Target, a helix-turn-helix transcriptional regulator from Pseudomonadota (possibly one domain of it): MSDQTEIHDDDKRVRELADRLGFITENDFQLLADATPLTVREWRKRGSGPKYVRLGKRYFYPMTAVREFMESIVHERQANFRGAALL

Starting binder, a 93-residue minibinder: SEDGLSREENLAIAQIMADNAARLVISEHAKGASDSELRRLLEDVVLVRFEDGSPAAKSVAAQLSRALDSEAGPNGRKLGKALADIVMSSLRQ

Co-folded model of the target and the binder:
């Protein structure tokens, strides 16, 4: 019982520190992107996801890299609609 | 290497995180953080790097404790730089 509580406490400490350092954790990125661990691993292997750092067995993503990645996959509904209307 | 990130790219981004951690320590010290608060912050940085109480993590924690003790009276800039150096040294191993 204490192992699971201690594990969650460590994860919370890591998340809080990462946020203060301008990074998000692998778990938070998966939630944000609604992506499975296998999908995110594939993005890392291909270099198609955000830039990241590996520290030990953990992956961290600079907040700026996550923002850039999310913008690159934004559906350009308004921008494309405006551009398509001009075409 | 085993991801899609070269060792040099990984170290460059790790340096950014280490620099940000150093700035955080300096800022907390300037705000009057106690020795215990600074030790907890330093321990959290070790946790990010090592995840647990491995022998390597214990060695880094001991070095951070000695740096804090030997910096009695100095500003947080020296402590923050010592933290960054210790973290980056462990990544080069």

The site combined the target's helical residues V14, L17 and L21 with its strand residues F23, Y52 to L55 and F60 and their adjoining loops, a largely nonpolar surface accompanied by the charged D10, R13, R20 and K57. The binder met it with an N-terminal loop, helices 1 and 2, and the loop after them. Every structure and outcome described here was computed, and none was measured. Each mutant was compared with the best design up to that point, called the parent sequence.

## Mutant 1

Binding was examined for N10→D/L24→Y/V48→T, and the prediction was a large loss. No reliable pose emerged. In the parent sequence, binder N10 hydrogen-bonded to the target's R54 backbone, while binder L24 lay against target R20 and L21. Threonine at 48 may have been too polar for target V14, L17 and F60.

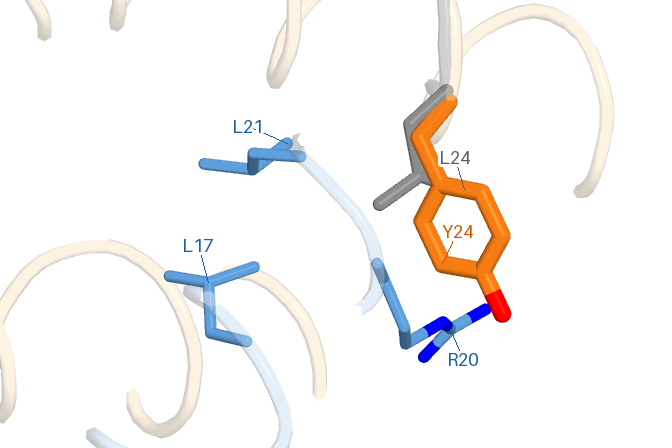
L24→Y overlaid on the parent pose near target L17, R20 and L21, with the old side chain gray, the new one orange and target residues blue. Dashes in these pictures mark polar contacts in a single prediction; some don't hold up in repeat predictions, and the text doesn't count them.

## Mutant 2

The binder was modified through G4→W/A14→V, and its predicted affinity fell sharply. Binder G4 had bonded through its backbone to target Y52, and binder A14 had grazed target V53 and L55. Either larger side chain might have caused crowding, but the complex was too uncertain to tell.

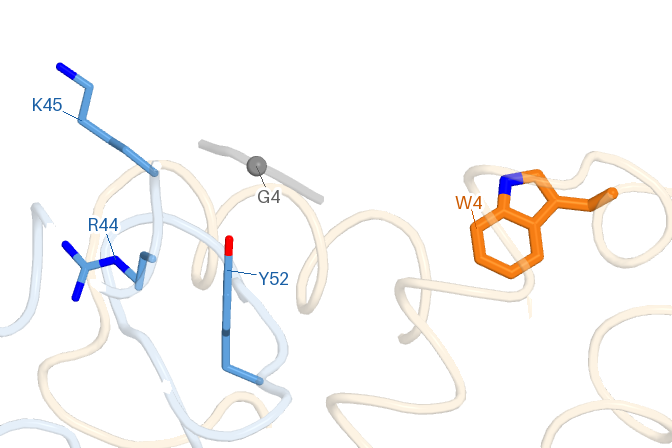
G4→W overlaid on the parent pose near target R44, K45 and Y52.

## Mutant 3

Carrying I16→W/N20→D/L24→F, the binder formed a much weaker modelled interaction, with no dependable pose. Binder I16 had only brushed target F23. Aspartate at 20 lacked the amide that could donate a hydrogen bond to the target's L21 backbone, and an aromatic ring at 24 again accompanied a loss.

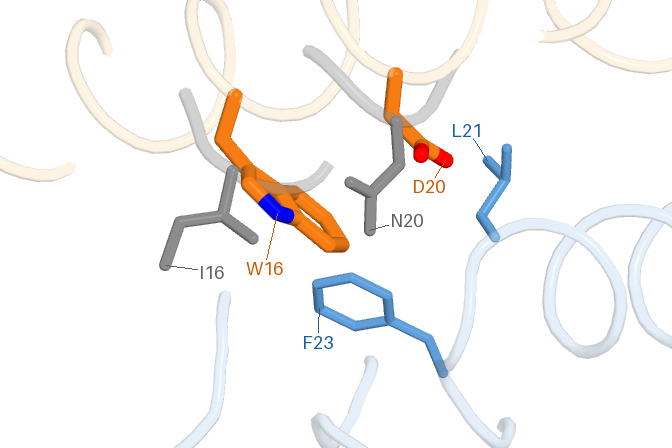
N20→D and I16→W overlaid on the parent pose near target L21 and F23.

## Mutant 4

In silico, M17→L/E43→Y/R49→A lowered affinity greatly. Binder M17 had reached target L21, F23, L55 and F60, whereas the shorter, branched leucine reached only L21 and F23. Alanine at 49 also gave up most contact with target L55, and tyrosine at 43 found no steady partner. Poorer coverage of the nonpolar strands was a plausible cause.

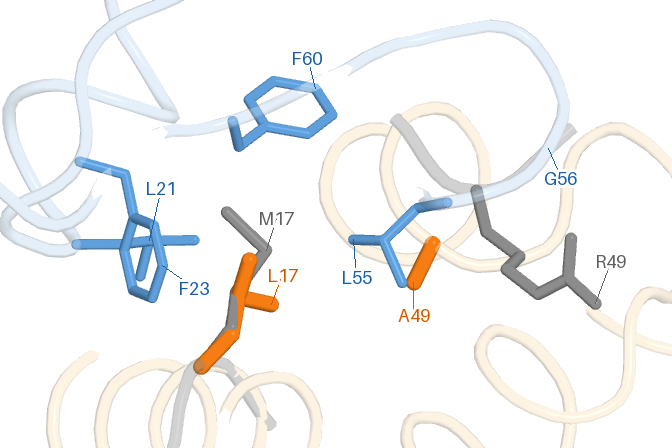
M17→L and R49→A with target L21, F23, L55, G56 and F60.

## Mutant 5

As a result of M17→L/R40→E, much predicted affinity was lost, and the binder could not be placed reliably. Glutamate at 40 removed a like-charge pairing with target R13. Any benefit was evidently outweighed, perhaps by leucine's limited reach at 17.

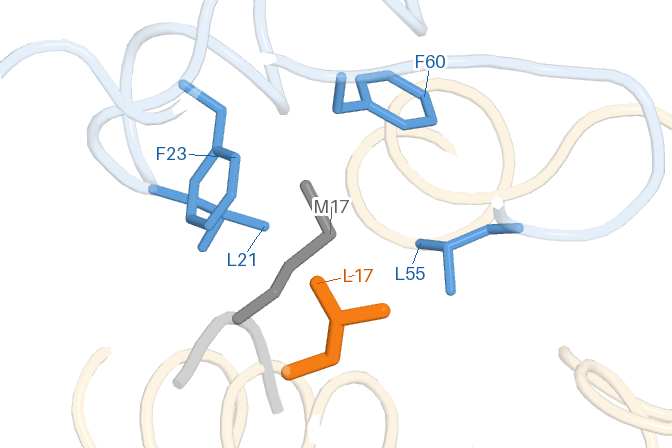
M17→L overlaid on the parent pose near target L21, F23, L55 and F60.

## Mutant 6

For I13→A/D44→A/L47→V, computed binding fell far below that of the parent sequence, and no credible pose remained. Binder I13 had covered target F23, Y52 and V53, binder D44 had formed a salt bridge with target R13, and binder L47 had met target D10 and V14. Shortening them all probably removed too much interface.

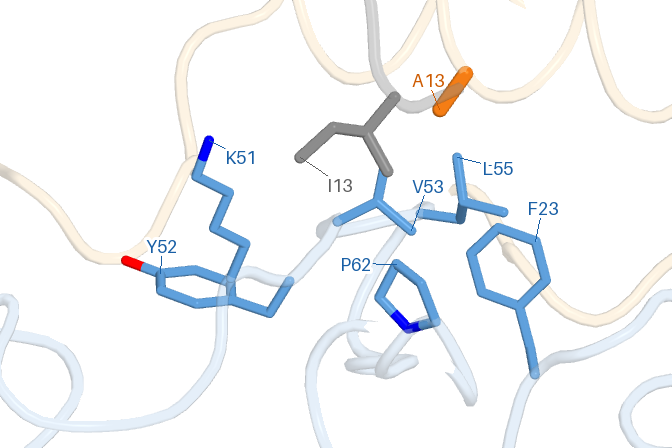
I13→A overlaid on the parent pose near target F23, K51, Y52, V53, L55 and P62.

## Mutant 7

With E2→S/N10→S/E51→L, expected affinity dropped steeply. Serine at 10 lost the hydrogen bond to the target's R54 backbone, presumably being too short, and leucine at 51 abandoned target K57. Position 2 made no steady contact either way. New contacts from binder I13 to target K51 and P62 did not compensate.

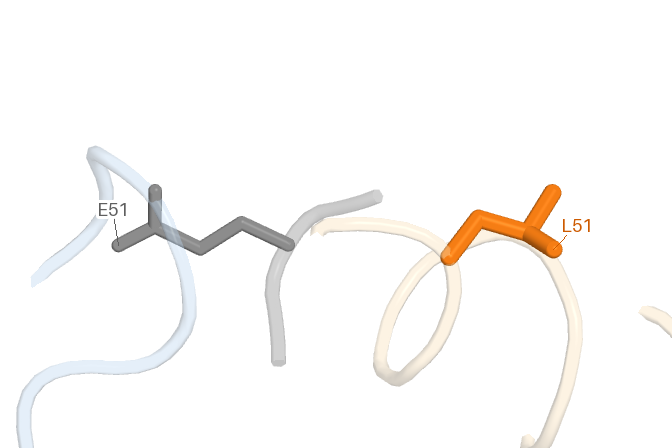
E51→L, with the earlier binder overlaid on the new pose and no target residue close enough to draw.

## Mutant 8

The binder bearing N10→T/M17→L/A21→E was predicted to interact far more weakly, and its placement was uncertain. Besides disturbing positions 10 and 17 again, this mutant put a charge where binder A21 had rested against the nonpolar target L21. Any of these could have been costly.

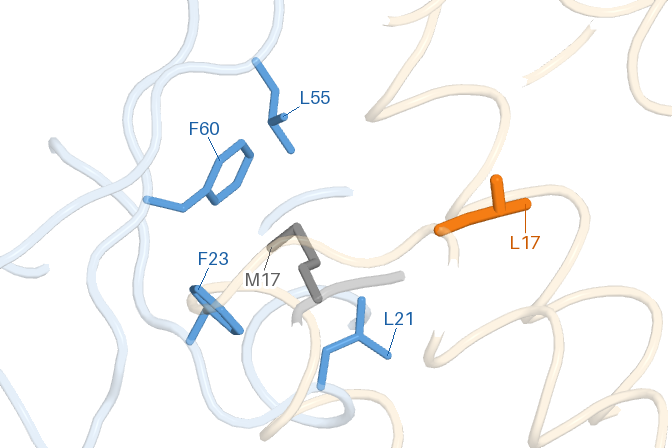
M17→L overlaid on the parent pose near target L21, F23, L55 and F60.

## Mutant 9

In silico, L5→N/N20→R raised affinity. Asparagine at 5 kept leucine's contact with target Y52 and added hydrogen bonding involving the backbone. Arginine at 20 preserved the bond to the target's L21 backbone, and its long side chain also reached target F23. Either could have supplied the gain, and both were carried into the new parent sequence.

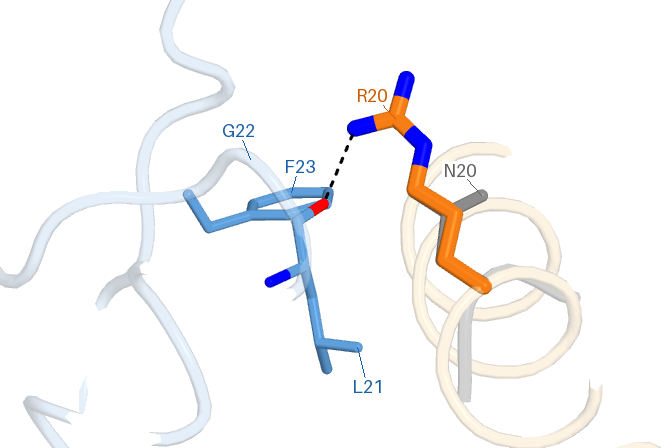
N20→R with target L21, G22 and F23.

## Mutant 10

M17→A/E28→R/L47→N cost much of the predicted affinity and left no trustworthy pose. Alanine probably could not span target L21, F23 and F60 as binder M17 had. Arginine at 28 put a like charge in place of the salt-bridge partner of target R20, and asparagine removed nonpolar bulk beside target D10 and R13.

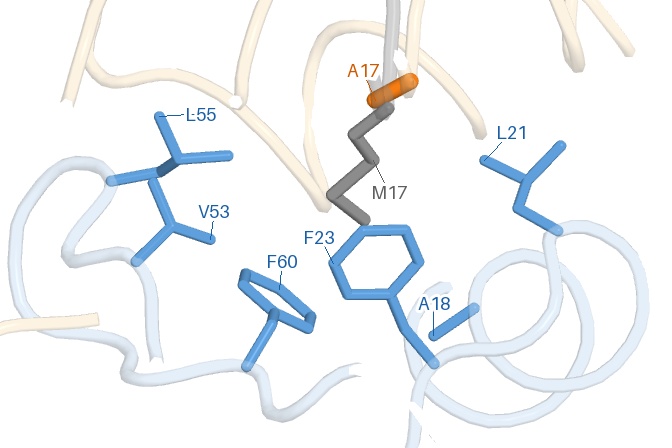
M17→A overlaid on the parent pose near target A18, L21, F23, V53, L55 and F60.

## Mutant 11

Binding was computed for E28→Q/R49→M/P74→N, and the result was a large gain. Binder R49 had only skimmed target L55, G56 and R58, whereas methionine settled against L55, a likely better match for that nonpolar side chain. Binder L47 and V48 also gained contact with target V14, although binder M17 lost target L21. Glutamine at 28 surrendered the salt bridge to target R20, and position 74 stayed off the interface. The replacements, never tested separately, all entered the parent sequence.

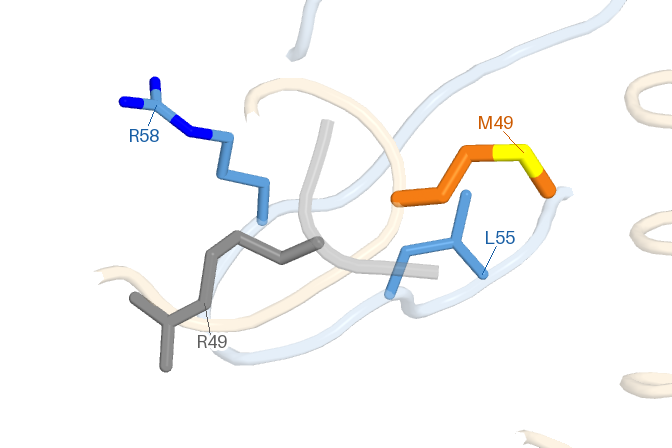
R49→M with target L55 and R58.

## Mutant 12

The binder was altered through I16→Y/M49→F, and its predicted affinity held steady. Phenylalanine covered target L55 as methionine had, suggesting that either large nonpolar residue served. Tyrosine at 16 engaged target F23, but binder R20 lost that contact. The parent sequence was retained.

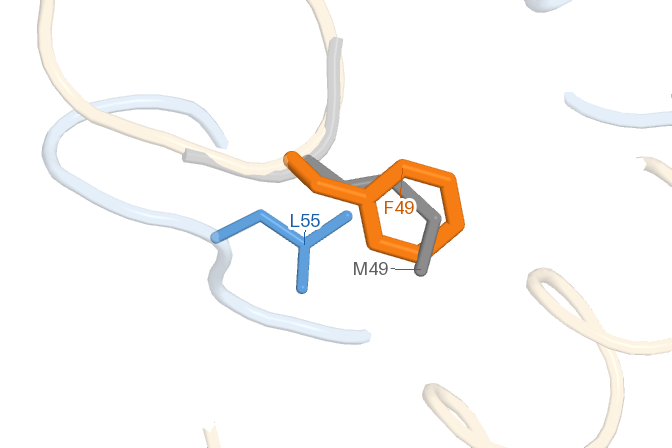
M49→F with target L55.

## Mutant 13

Carrying N5→G/D44→N, the binder roughly matched the parent sequence in modelled binding and did not displace it. Glycine at 5 lost its hold on target Y52, while asparagine at 44 traded the salt bridge with target R13 for a hydrogen bond. Neither binder N5 nor the charge at 44 therefore seemed essential.

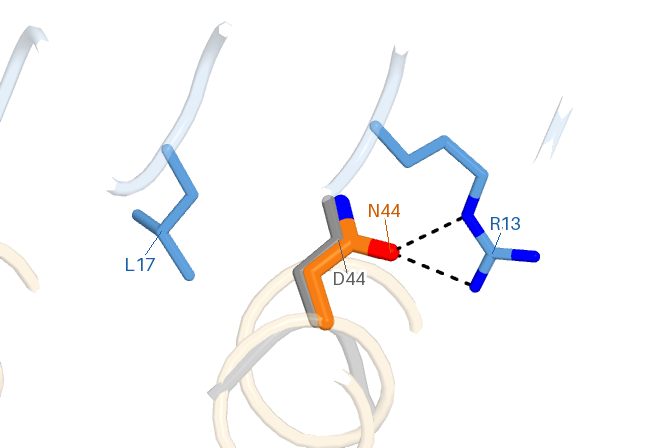
D44→N with target R13 and L17.

## Mutant 14

In silico, E2→D/G4→R left affinity about the same, so neither replacement was kept. Aspartate at 2 formed a salt bridge with target R41. Arginine at 4 retained the backbone bonds to target R44 and Y52 and added contact with target R46. The added contacts did not explain the flat outcome, but position 4 evidently had room for a side chain.

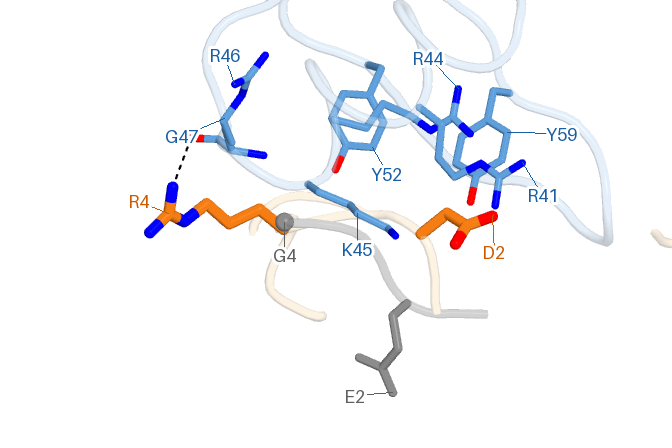
G4→R and E2→D with target R41, R44, K45, R46, G47, Y52 and Y59.

## Mutant 15

As a result of R20→K/L47→F, predicted affinity was neither gained nor lost, and the parent sequence stood. Lysine still touched target L21 but lost the hydrogen bond to it and the contact with target F23. Phenylalanine kept target D10, R13 and V14 and added a backbone bond to target R58. The effects may have cancelled.

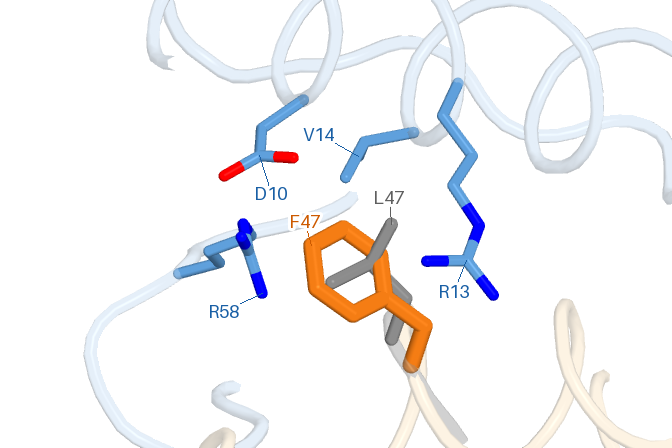
L47→F with target D10, R13, V14 and R58.

## Mutant 16

Binding was examined for A14→G/L41→I, and the prediction was parity, leaving the parent sequence in place. Binder position 14 only grazed target V53, and position 41 target L17, before and after. Such marginal contacts probably left little for modest replacements to disturb.

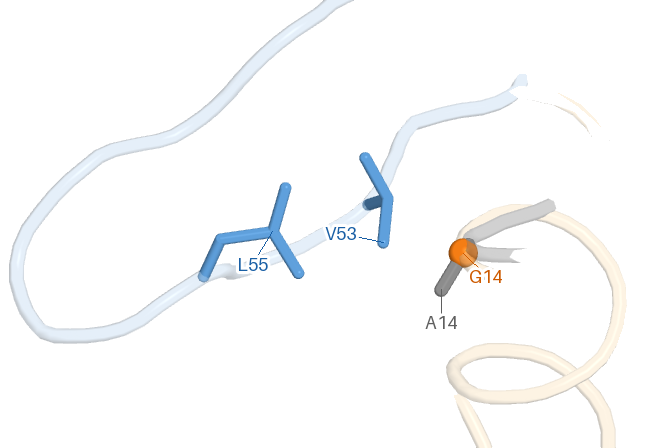
A14→G with target V53 and L55.

## Mutant 17

The binder was modified through R20→M/A21→K/L24→M, and its expected affinity fell heavily, with no convincing pose. All these positions had touched target L21. Methionine at 20 could not donate arginine's hydrogen bond, but that bond had also been absent with lysine, so the bulky charge at 21 or the change at 24 seemed likelier causes.

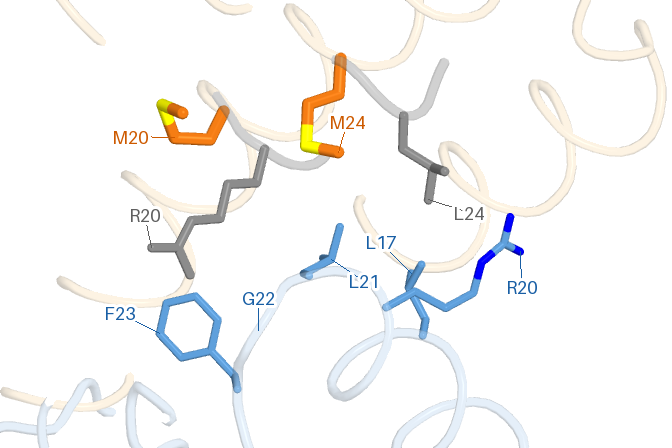
R20→M and L24→M overlaid on the parent pose near target L17, R20, L21, G22 and F23.

## Mutant 18

Carrying L41→Y/D52→N, the binder formed a far weaker predicted interaction, and its pose was unresolved. Binder L41 had scarcely reached target L17, and neutralizing binder D52 removed a like charge near target D10. These contacts did not explain the loss, though tyrosine may have been too large where isoleucine had fitted.

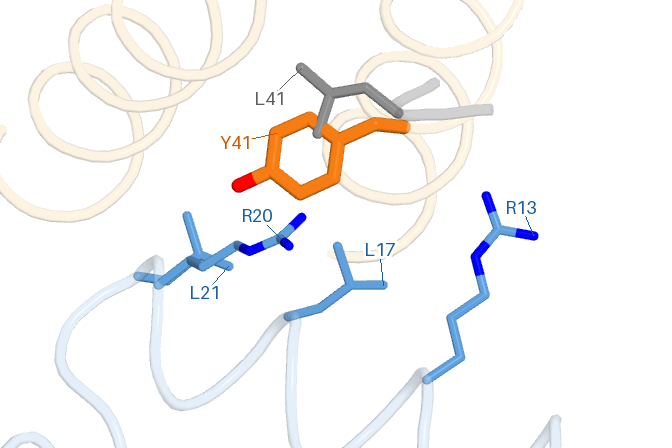
L41→Y with target R13, L17, R20 and L21.

## Mutant 19

In silico, A14→P/R20→Q/R40→E lowered affinity. Glutamine at 20 lost the hydrogen bond to target L21 and the contact with target F23, and glutamate at 40 left target R13 instead of pairing with it. Proline touched target V53 and L55 more fully but may have distorted helix 1, since binder G4 and N5 lost hydrogen bonds to target Y52.

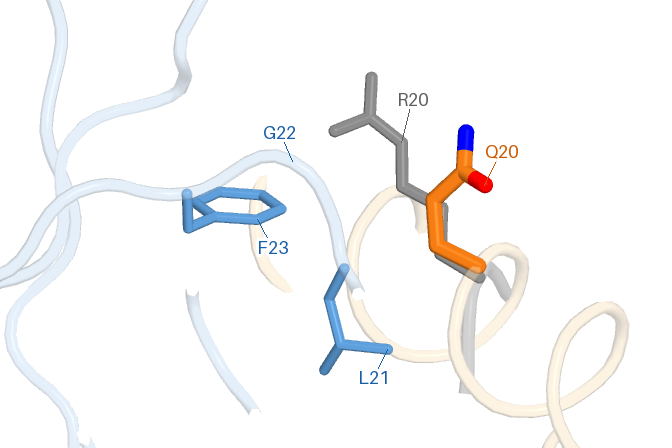
R20→Q with target L21, G22 and F23.

## What the target wants from a binder

The best design was mutant 11, which carried L5→N/N20→R/E28→Q/R49→M/P74→N. It had a confidently modelled interface and was predicted to bind far better than the starting binder.

Final sequence: SEDGNSREENLAIAQIMADRAARLVISQHAKGASDSELRRLLEDVVLVMFEDGSPAAKSVAAQLSRALDSEAGNNGRKLGKALADIVMSSLRQ

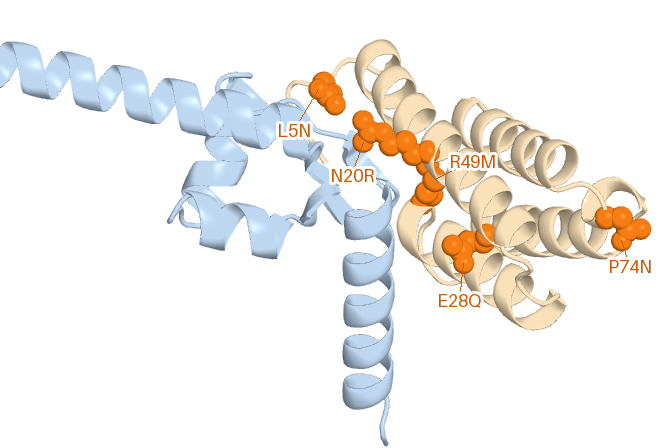
The final complex, with the target pale blue, the binder pale orange and side chains that differ from the start as orange spheres.

Because replacements always came in groups, the preferences of single positions remained inferences. The predictions favored broad nonpolar coverage, with binder I13 and M17 over the target's F23, Y52, V53, L55 and F60, and binder V45, L47 and V48 over its V14 and L17. Methionine or phenylalanine suited position 49 against target L55, and leucine or phenylalanine suited position 47. Around target L21, they favored a small residue at binder position 21 and leucine at 24.

Among polar contacts, the predictions favored binder N10 for the target's R54 backbone, arginine or possibly lysine at 20, and aspartate or asparagine at 44 facing target R13. The binder's N-terminal loop was more permissive, and the salt bridge from position 28 appeared dispensable.

The changes to avoid, on these predictions, were replacing binder N10, M17 or L24, shrinking I13 or L47, making V48 polar, placing a charge at 21, and introducing proline or valine at 14 or tyrosine at 41.